# Side-chain replacements in a minibinder against Neisseria shayeganii outer membrane lipoprotein A

The starting design was a 64-residue helical minibinder, modelled with its second and third helices lying across the strands of outer membrane lipoprotein A from Neisseria shayeganii.

Target sequence, possibly a single domain: MDQVQYRGTMYYHYHDNQPQTADVLATYRGSDKTLAMKIDGSGDNGVRTWYLGGFGNTVRRGSSNLSVPVSDNGKVSGTLWLDNTGGRDARLKPDGHFDGGFYGTQGEVLTGKASNEGGEKWEGVIGATAAQAKP

Starting binder: DDDDDIEALIRAVEERLKPRIGKKVLAKVVRFLRRVAKAISPDQREAVREIIELFEDFFLRMAR

Predicted complex (target, then binder):
Amino acid sequence: MDQVQYRGTMYYHYHDNQPQTADVLATYRGSDKTLAMKIDGSGDNGVRTWYLGGFGNTVRRGSSNLSVPVSDNGKVSGTLWLDNTGGRDARLKPDGHFDGGFYGTQGEVLTGKASNEGGEKWEGVIGATAAQAKP
Amino acid sequence: DDDDDIEALIRAVEERLKPRIGKKVLAKVVRFLRRVAKAISPDQREAVREIIELFEDFFLRMAR
Repeated sequence: MDQVQYRGTMYYHYHDNQPQTADVLATYRGSDKTLAMKIDGSGDNGVRTWYLGGFGNTVRRGSSNLSVPVSDNGKVSGTLWLDNTGGRDARLKPDGHFDGGFYGTQGEVLTGKASNEGGEKWEGVIGATAAQAKP
Repeated sequence: DDDDDIEALIRAVEERLKPRIGKKVLAKVVRFLRRVAKAISPDQREAVREIIELFEDFFLRMAR
């Protein structure tokens, strides 16, 4: 199959607040070896959606920049682009960085760490597993 | 053997996190860690331990 979907959770917190959870949906595309990842959080701080993407650009929801290459050794990293408008504004703000990788003999585990060292600091860990892994 | 060591580590992490985080969150974390242990081949056991420690360290930093 050309695409593999991963589903899981980001566990994250701002400063010394209690951990919150966000839903992770990621899609690996084998044709060009890219990862797209959406992290969908909702909590006391309001709705927040992060999208994994490339650095250095003003990014809009739906743009081709919201995917990043996966290296030959299965590592992946990129900027987390934030929508905190509930979808009313397509412009995204840079709000973090993800470093992770694929693990398992079939690449069935996607995991890593996320953090924002700027503005409002937060950190998290992501654990996701393949929903449509091929044998 | 090596599989027993990793399972023992996961159970120890579960016990250490039990008073720190909610039951449903803990269940999700433990399930994921067991999935990691099953997915990674025996010659990559260090990667399994590193992932387990990454998750435990994250949650324990909250408890201080």

Every structure and outcome here reflects a computational prediction, not a laboratory measurement.

On binder helix 2, V25 and V29 met target Y11, while F32 covered target V109, T111 and G127 to T129. Helix 3 ran from target Y103, past V125, to H13 and E123. Each step was compared with the parent sequence, the best design at that point, and its replacements were kept only where stated.

## Helix 3 and the central strands

In step 1, F58V/F59W underperformed in silico. V58 lost the phenylalanine's packing against target Y11, Y12 and H13, although its backbone hydrogen-bonded to H13. W59 retained target Y11 and P19. Either the lost ring or the bulkier neighbour could have been responsible.

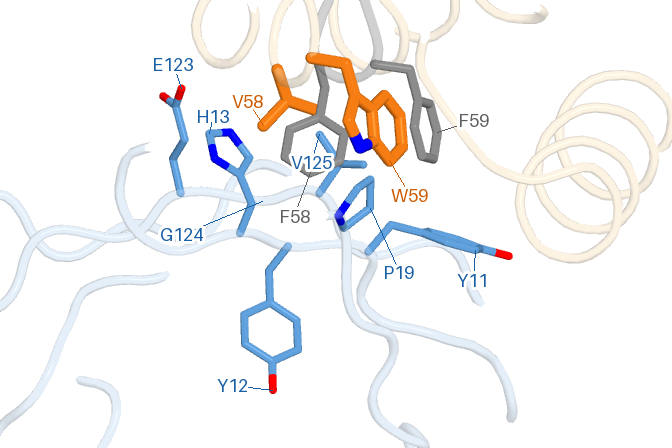
F58V/F59W near target Y11, H13, P19 and V125, with old side chains gray, new ones orange and target residues blue. Dashes in these pictures mark polar contacts in a single prediction; a bond that most other predictions lack is treated as absent in the text.

Step 2, I40L/A47D/I51Q, came out behind in the prediction. Loop residue L40 left target Y103, while D47 and Q51 stayed against it. Placing a charge and an amide beside that ring may have cost hydration without enough compensation.

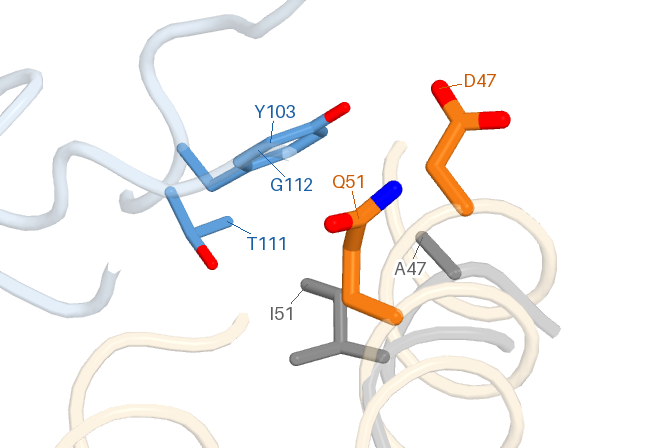
I51Q and A47D near target Y103, T111 and G112.

I40V/F59Y, in step 3, left the prediction essentially unchanged. The shorter V40 only grazed target Y103, and Y59 preserved packing against target Y11 and P19, suggesting room for a hydroxyl on that ring.

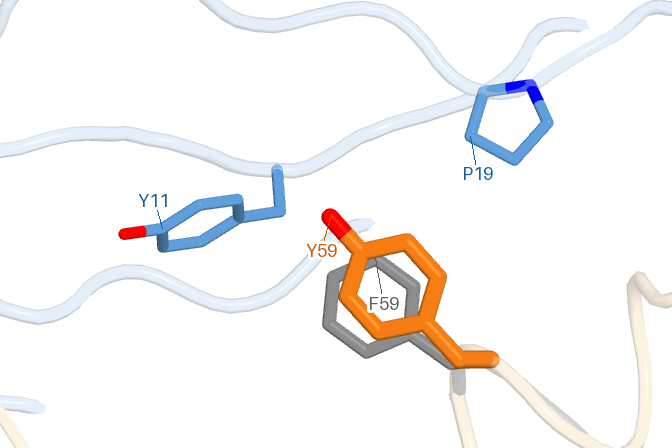
F59Y beside target Y11 and P19.

With V25I/F55N, step 4 was predicted to bind much more weakly. I25 still met target Y11, but N55 lost that contact and scarcely reached target V125. Removing a large nonpolar group from the middle of the interface was the likelier cause, though it was not isolated.

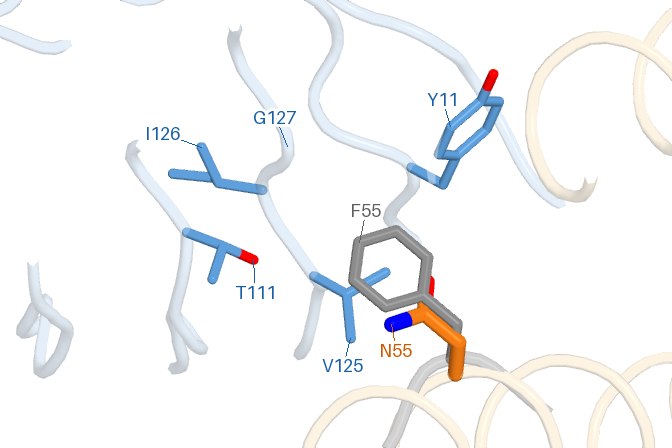
F55N among target Y11, T111 and V125 to G127.

Step 5 introduced K28M/R61N, with a neutral predicted effect. M28 exchanged a hydrogen bond to target T9 for packing against T9 and Y11, and N61 gave up the salt bridge to target E123. Those polar links were either dispensable or offset by the new packing.

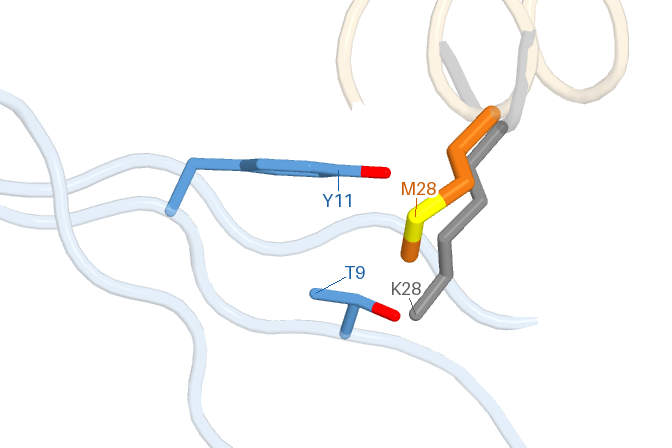
K28M beside target T9 and Y11.

In step 6, V25T/F58L finished level with the parent sequence. T25 stayed on target Y11, and L58 kept all the phenylalanine's partners except target Y12. Leucine apparently supplied enough nonpolar surface in this setting.

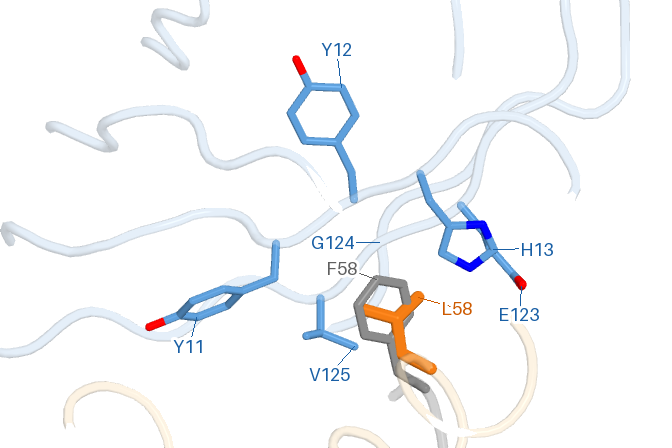
F58L near target Y11 to H13 and E123 to V125.

## The target loops and the strands between them

Step 7, K24R/A47Q, outperformed the starting design in silico and became the parent sequence. Q47 kept the packing against target Y103 and added a hydrogen bond to the backbone of target G104, which an alanine side chain cannot form. Position 24 had no stable target contact before or after. The new bond was thus a plausible explanation, although contacts also shifted elsewhere and an indirect contribution from R24 remained possible.

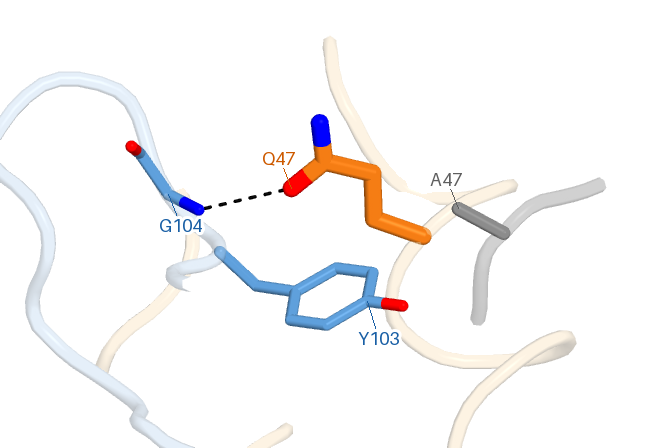
A47Q beside target Y103 and G104.

For Q44T/F55L/M62K, in step 8, the predicted effect was negative. T44 lost the hydrogen bonds to target T105, L55 retained only target V125 from a broader patch, and K62 no longer held target H13 and P19. Any of these losses could have mattered.

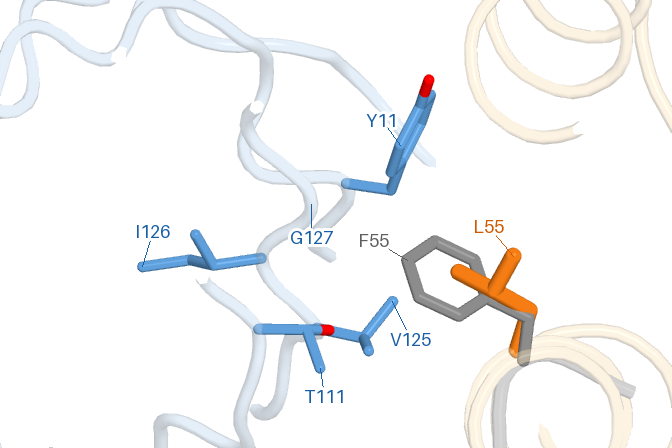
F55L among target Y11, T111 and V125 to G127.

V25I/F32V/I51L came out far behind in step 9. The binder could not be placed reliably, so its new contacts were unknown. F32 had covered target V109 and G127 to T129, and valine may have been too short to fill the space over the glycine, but the other replacements could also have contributed.

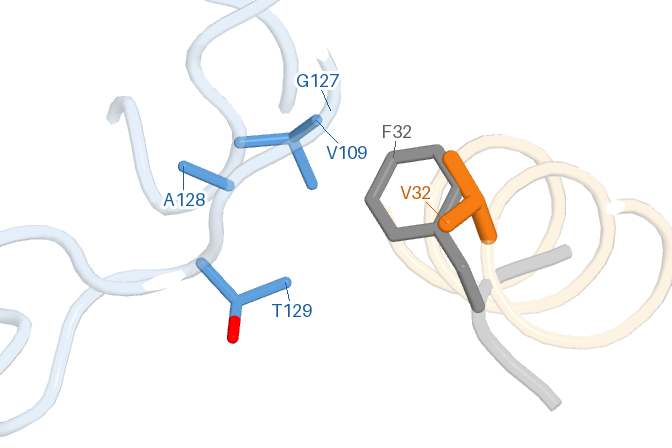
F32V with target V109 and G127 to T129.

Step 10, I21T/E50D/F59N, underperformed by a wide margin in silico. T21 only brushed target P19, the shorter D50 lost a hydrogen bond to target Y103, and N59 left target Y11 and P19. Loss of nonpolar cover around the proline probably contributed.

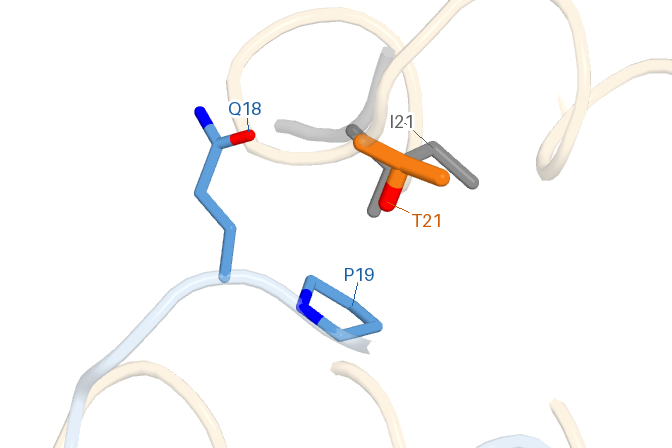
I21T near target Q18 and P19.

In step 11, A39L/D43S/M62I was predicted to bind more tightly, and all three replacements entered the parent sequence. L39 reached target T129 as well as E108, which alanine had already touched. I62 kept target H13 and P19, while position 43 remained without a stable contact. Leucine's longer reach may have helped, but its share could not be separated.

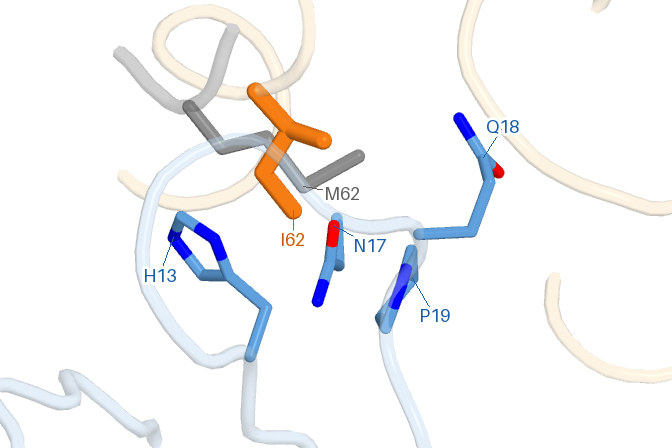
M62I beside target H13 and N17 to P19.

## Helix 2 and its flanking loops

Step 12, K28Q/V29Q/L39K, had a negative predicted effect. Q28 lost target T9, Q29 hardly touched target Y11, and K39 lost target E108 instead of forming a salt bridge with it. Binder F32 and R35 also shed contacts, suggesting a looser fit along helix 2.

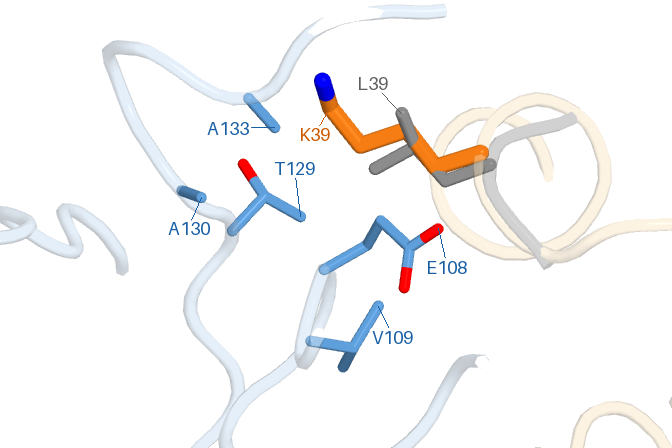
L39K near target E108, V109 and T129.

R20V/I40Q/S41D, in step 13, was predicted to bind far more weakly. V20 lacked the earlier backbone hydrogen bond to target Q18, and Q40 only skimmed target Y103 and V109, against which isoleucine had rested. D41 gained packing with target T105. A polar amide may have suited the nonpolar patch at position 40 poorly.

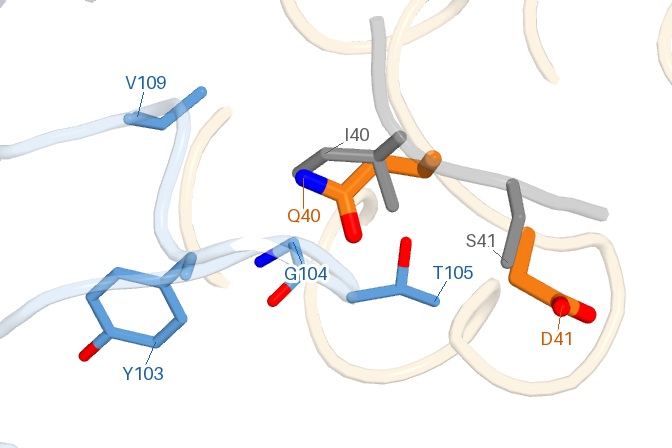
I40Q/S41D near target Y103 to T105 and V109.

In step 14, K28M/Q44L/I62M made no appreciable difference to the prediction. M28 and L44 lost hydrogen bonds to target T9 and T105, respectively, but kept their packing, and M28 also reached target T21. M62 covered target H13 and P19 as isoleucine had. Preserved packing seemed sufficient at these sites.

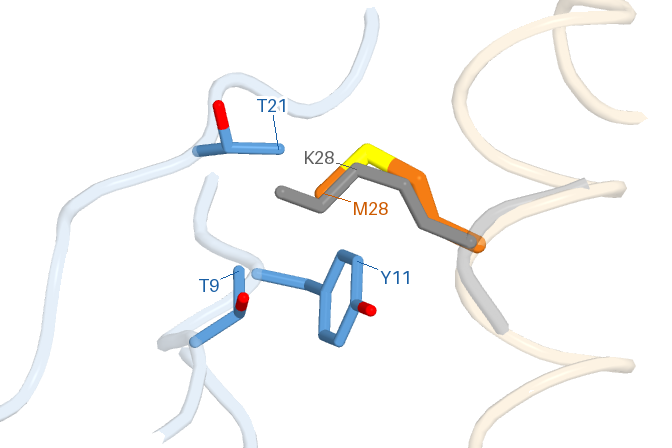
K28M beside target T9, Y11 and T21.

Step 15, L39H/F58L, fell behind the parent sequence in the prediction. H39 kept target E108 but lost T129, whereas L58 retained its partners and added a backbone hydrogen bond to target H13. Because F58L had been tolerated in step 6, histidine was the likelier cause, although the backgrounds differed.

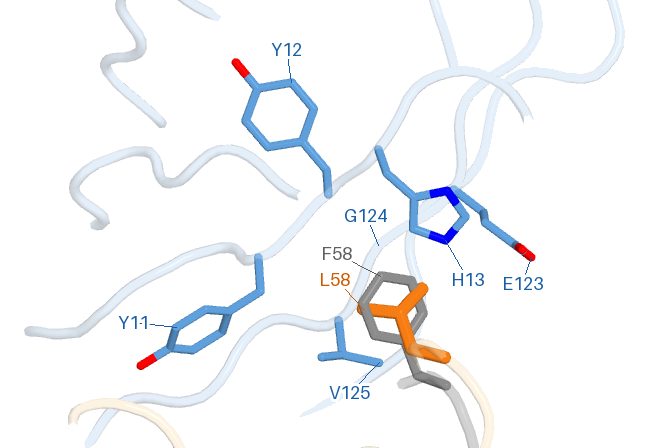
F58L among target Y11 to H13 and E123 to V125.

## The periphery and the face of helix 3

With R20A/I21R/E50R, step 16 underperformed in silico. A20 lost the backbone hydrogen bond to target Q18, R21 made only glancing contact with target P19, and R50 lost the hydrogen bond to target Y103. Like threonine earlier, arginine at position 21 appeared to fit the proline less well than isoleucine.

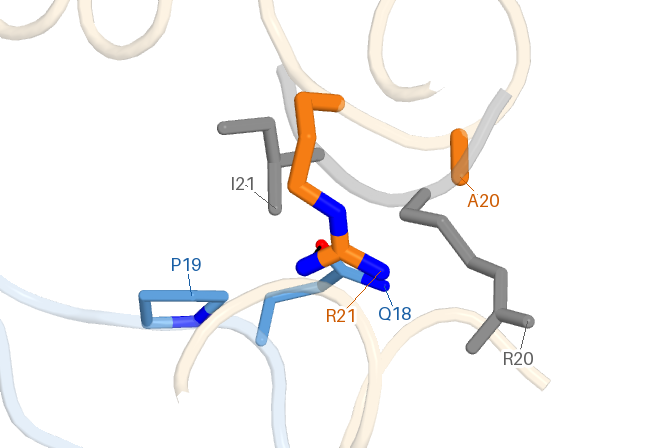
I21R and R20A near target Q18 and P19.

L9E/K38R, in step 17, had no clear predicted effect. Neither position made a stable target contact before or after replacement, consistent with that outcome.

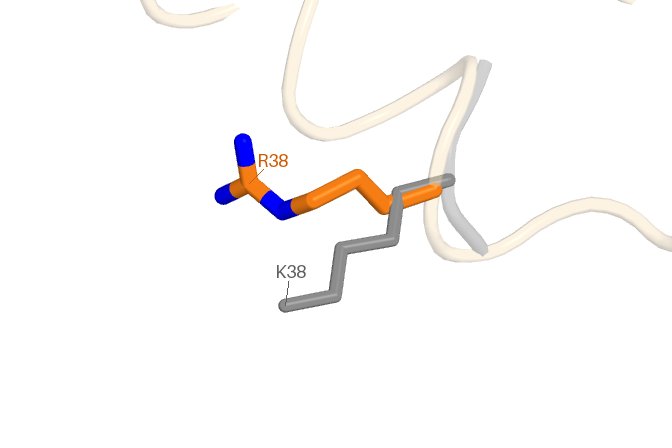
K38R, with no target residue close enough to be drawn.

For step 18, Q47K/I51N/F55H, the predicted effect was strongly negative. K47 lost the hydrogen bond to target G104, N51 left target Y103 while gaining a hydrogen bond to T111, and H55 kept target V125 but lost Y11 and I126. The new polar bond apparently could not compensate for the lost contacts.

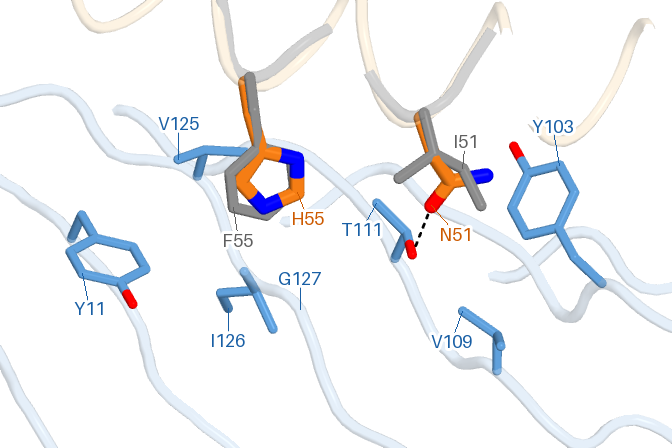
F55H and I51N near target Y11, Y103, T111 and V125.

Step 19, V29I/E50R/F58A, performed about as well as the parent sequence in silico. I29 stayed on target Y11, and R50 lost the hydrogen bond to target Y103. A58 kept packing only against target V125, with a backbone hydrogen bond to H13. New contacts from binder G22, V25 and F59 may have compensated, but the contacts did not fully explain why so large a truncation was tolerated.

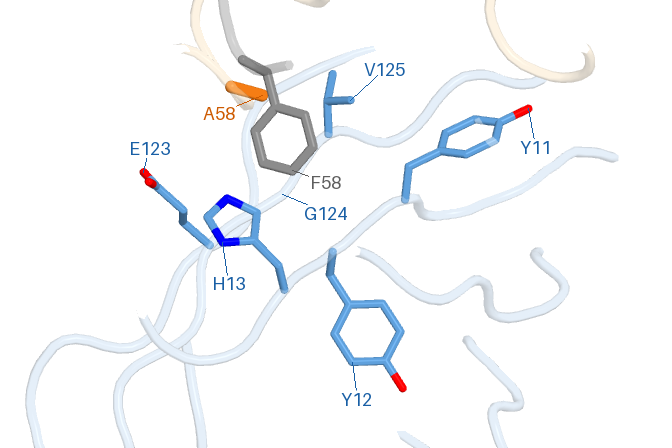
F58A near target Y11 to H13 and E123 to V125.

## The whole interface

The best design was that of step 11, carrying K24R/A39L/D43S/A47Q/M62I. It came out ahead of the starting design, with a confidently predicted interface.

Final binder: DDDDDIEALIRAVEERLKPRIGKRVLAKVVRFLRRVAKLISPSQREQVREIIELFEDFFLRIAR

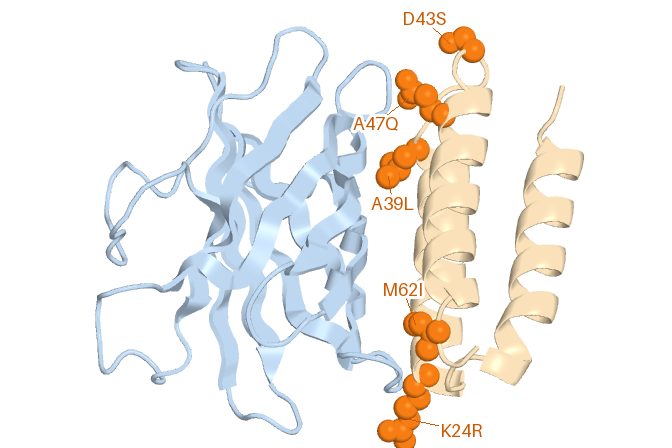
The final complex, with the target pale blue, the binder pale orange and side chains that differ from the start as orange spheres.

The predictions favored a continuous nonpolar face across the target's strands: binder F32 over target G127, I51 against target Y103 and T111, and F55 against target Y11 and V125. Around it, they favored nonpolar residues at binder positions 21 and 62 and an aromatic ring at 59, all near target P19, and aliphatic residues at 29 and 40. The improved designs added Q47, reaching the target backbone at G104, and then L39, reaching target T129. Because replacements always came in groups, these assignments remained inferences.

Binder positions 28, 44, 58 and 61 accepted some substantial changes, even at the cost of a hydrogen bond, ring or salt bridge. The predictions disfavored combinations that shrank F32 or F55, or that put polar or charged side chains in place of the binder's nonpolar contacts at 21, 29, 39, 40, 51, 55 and 62, or asparagine at 59.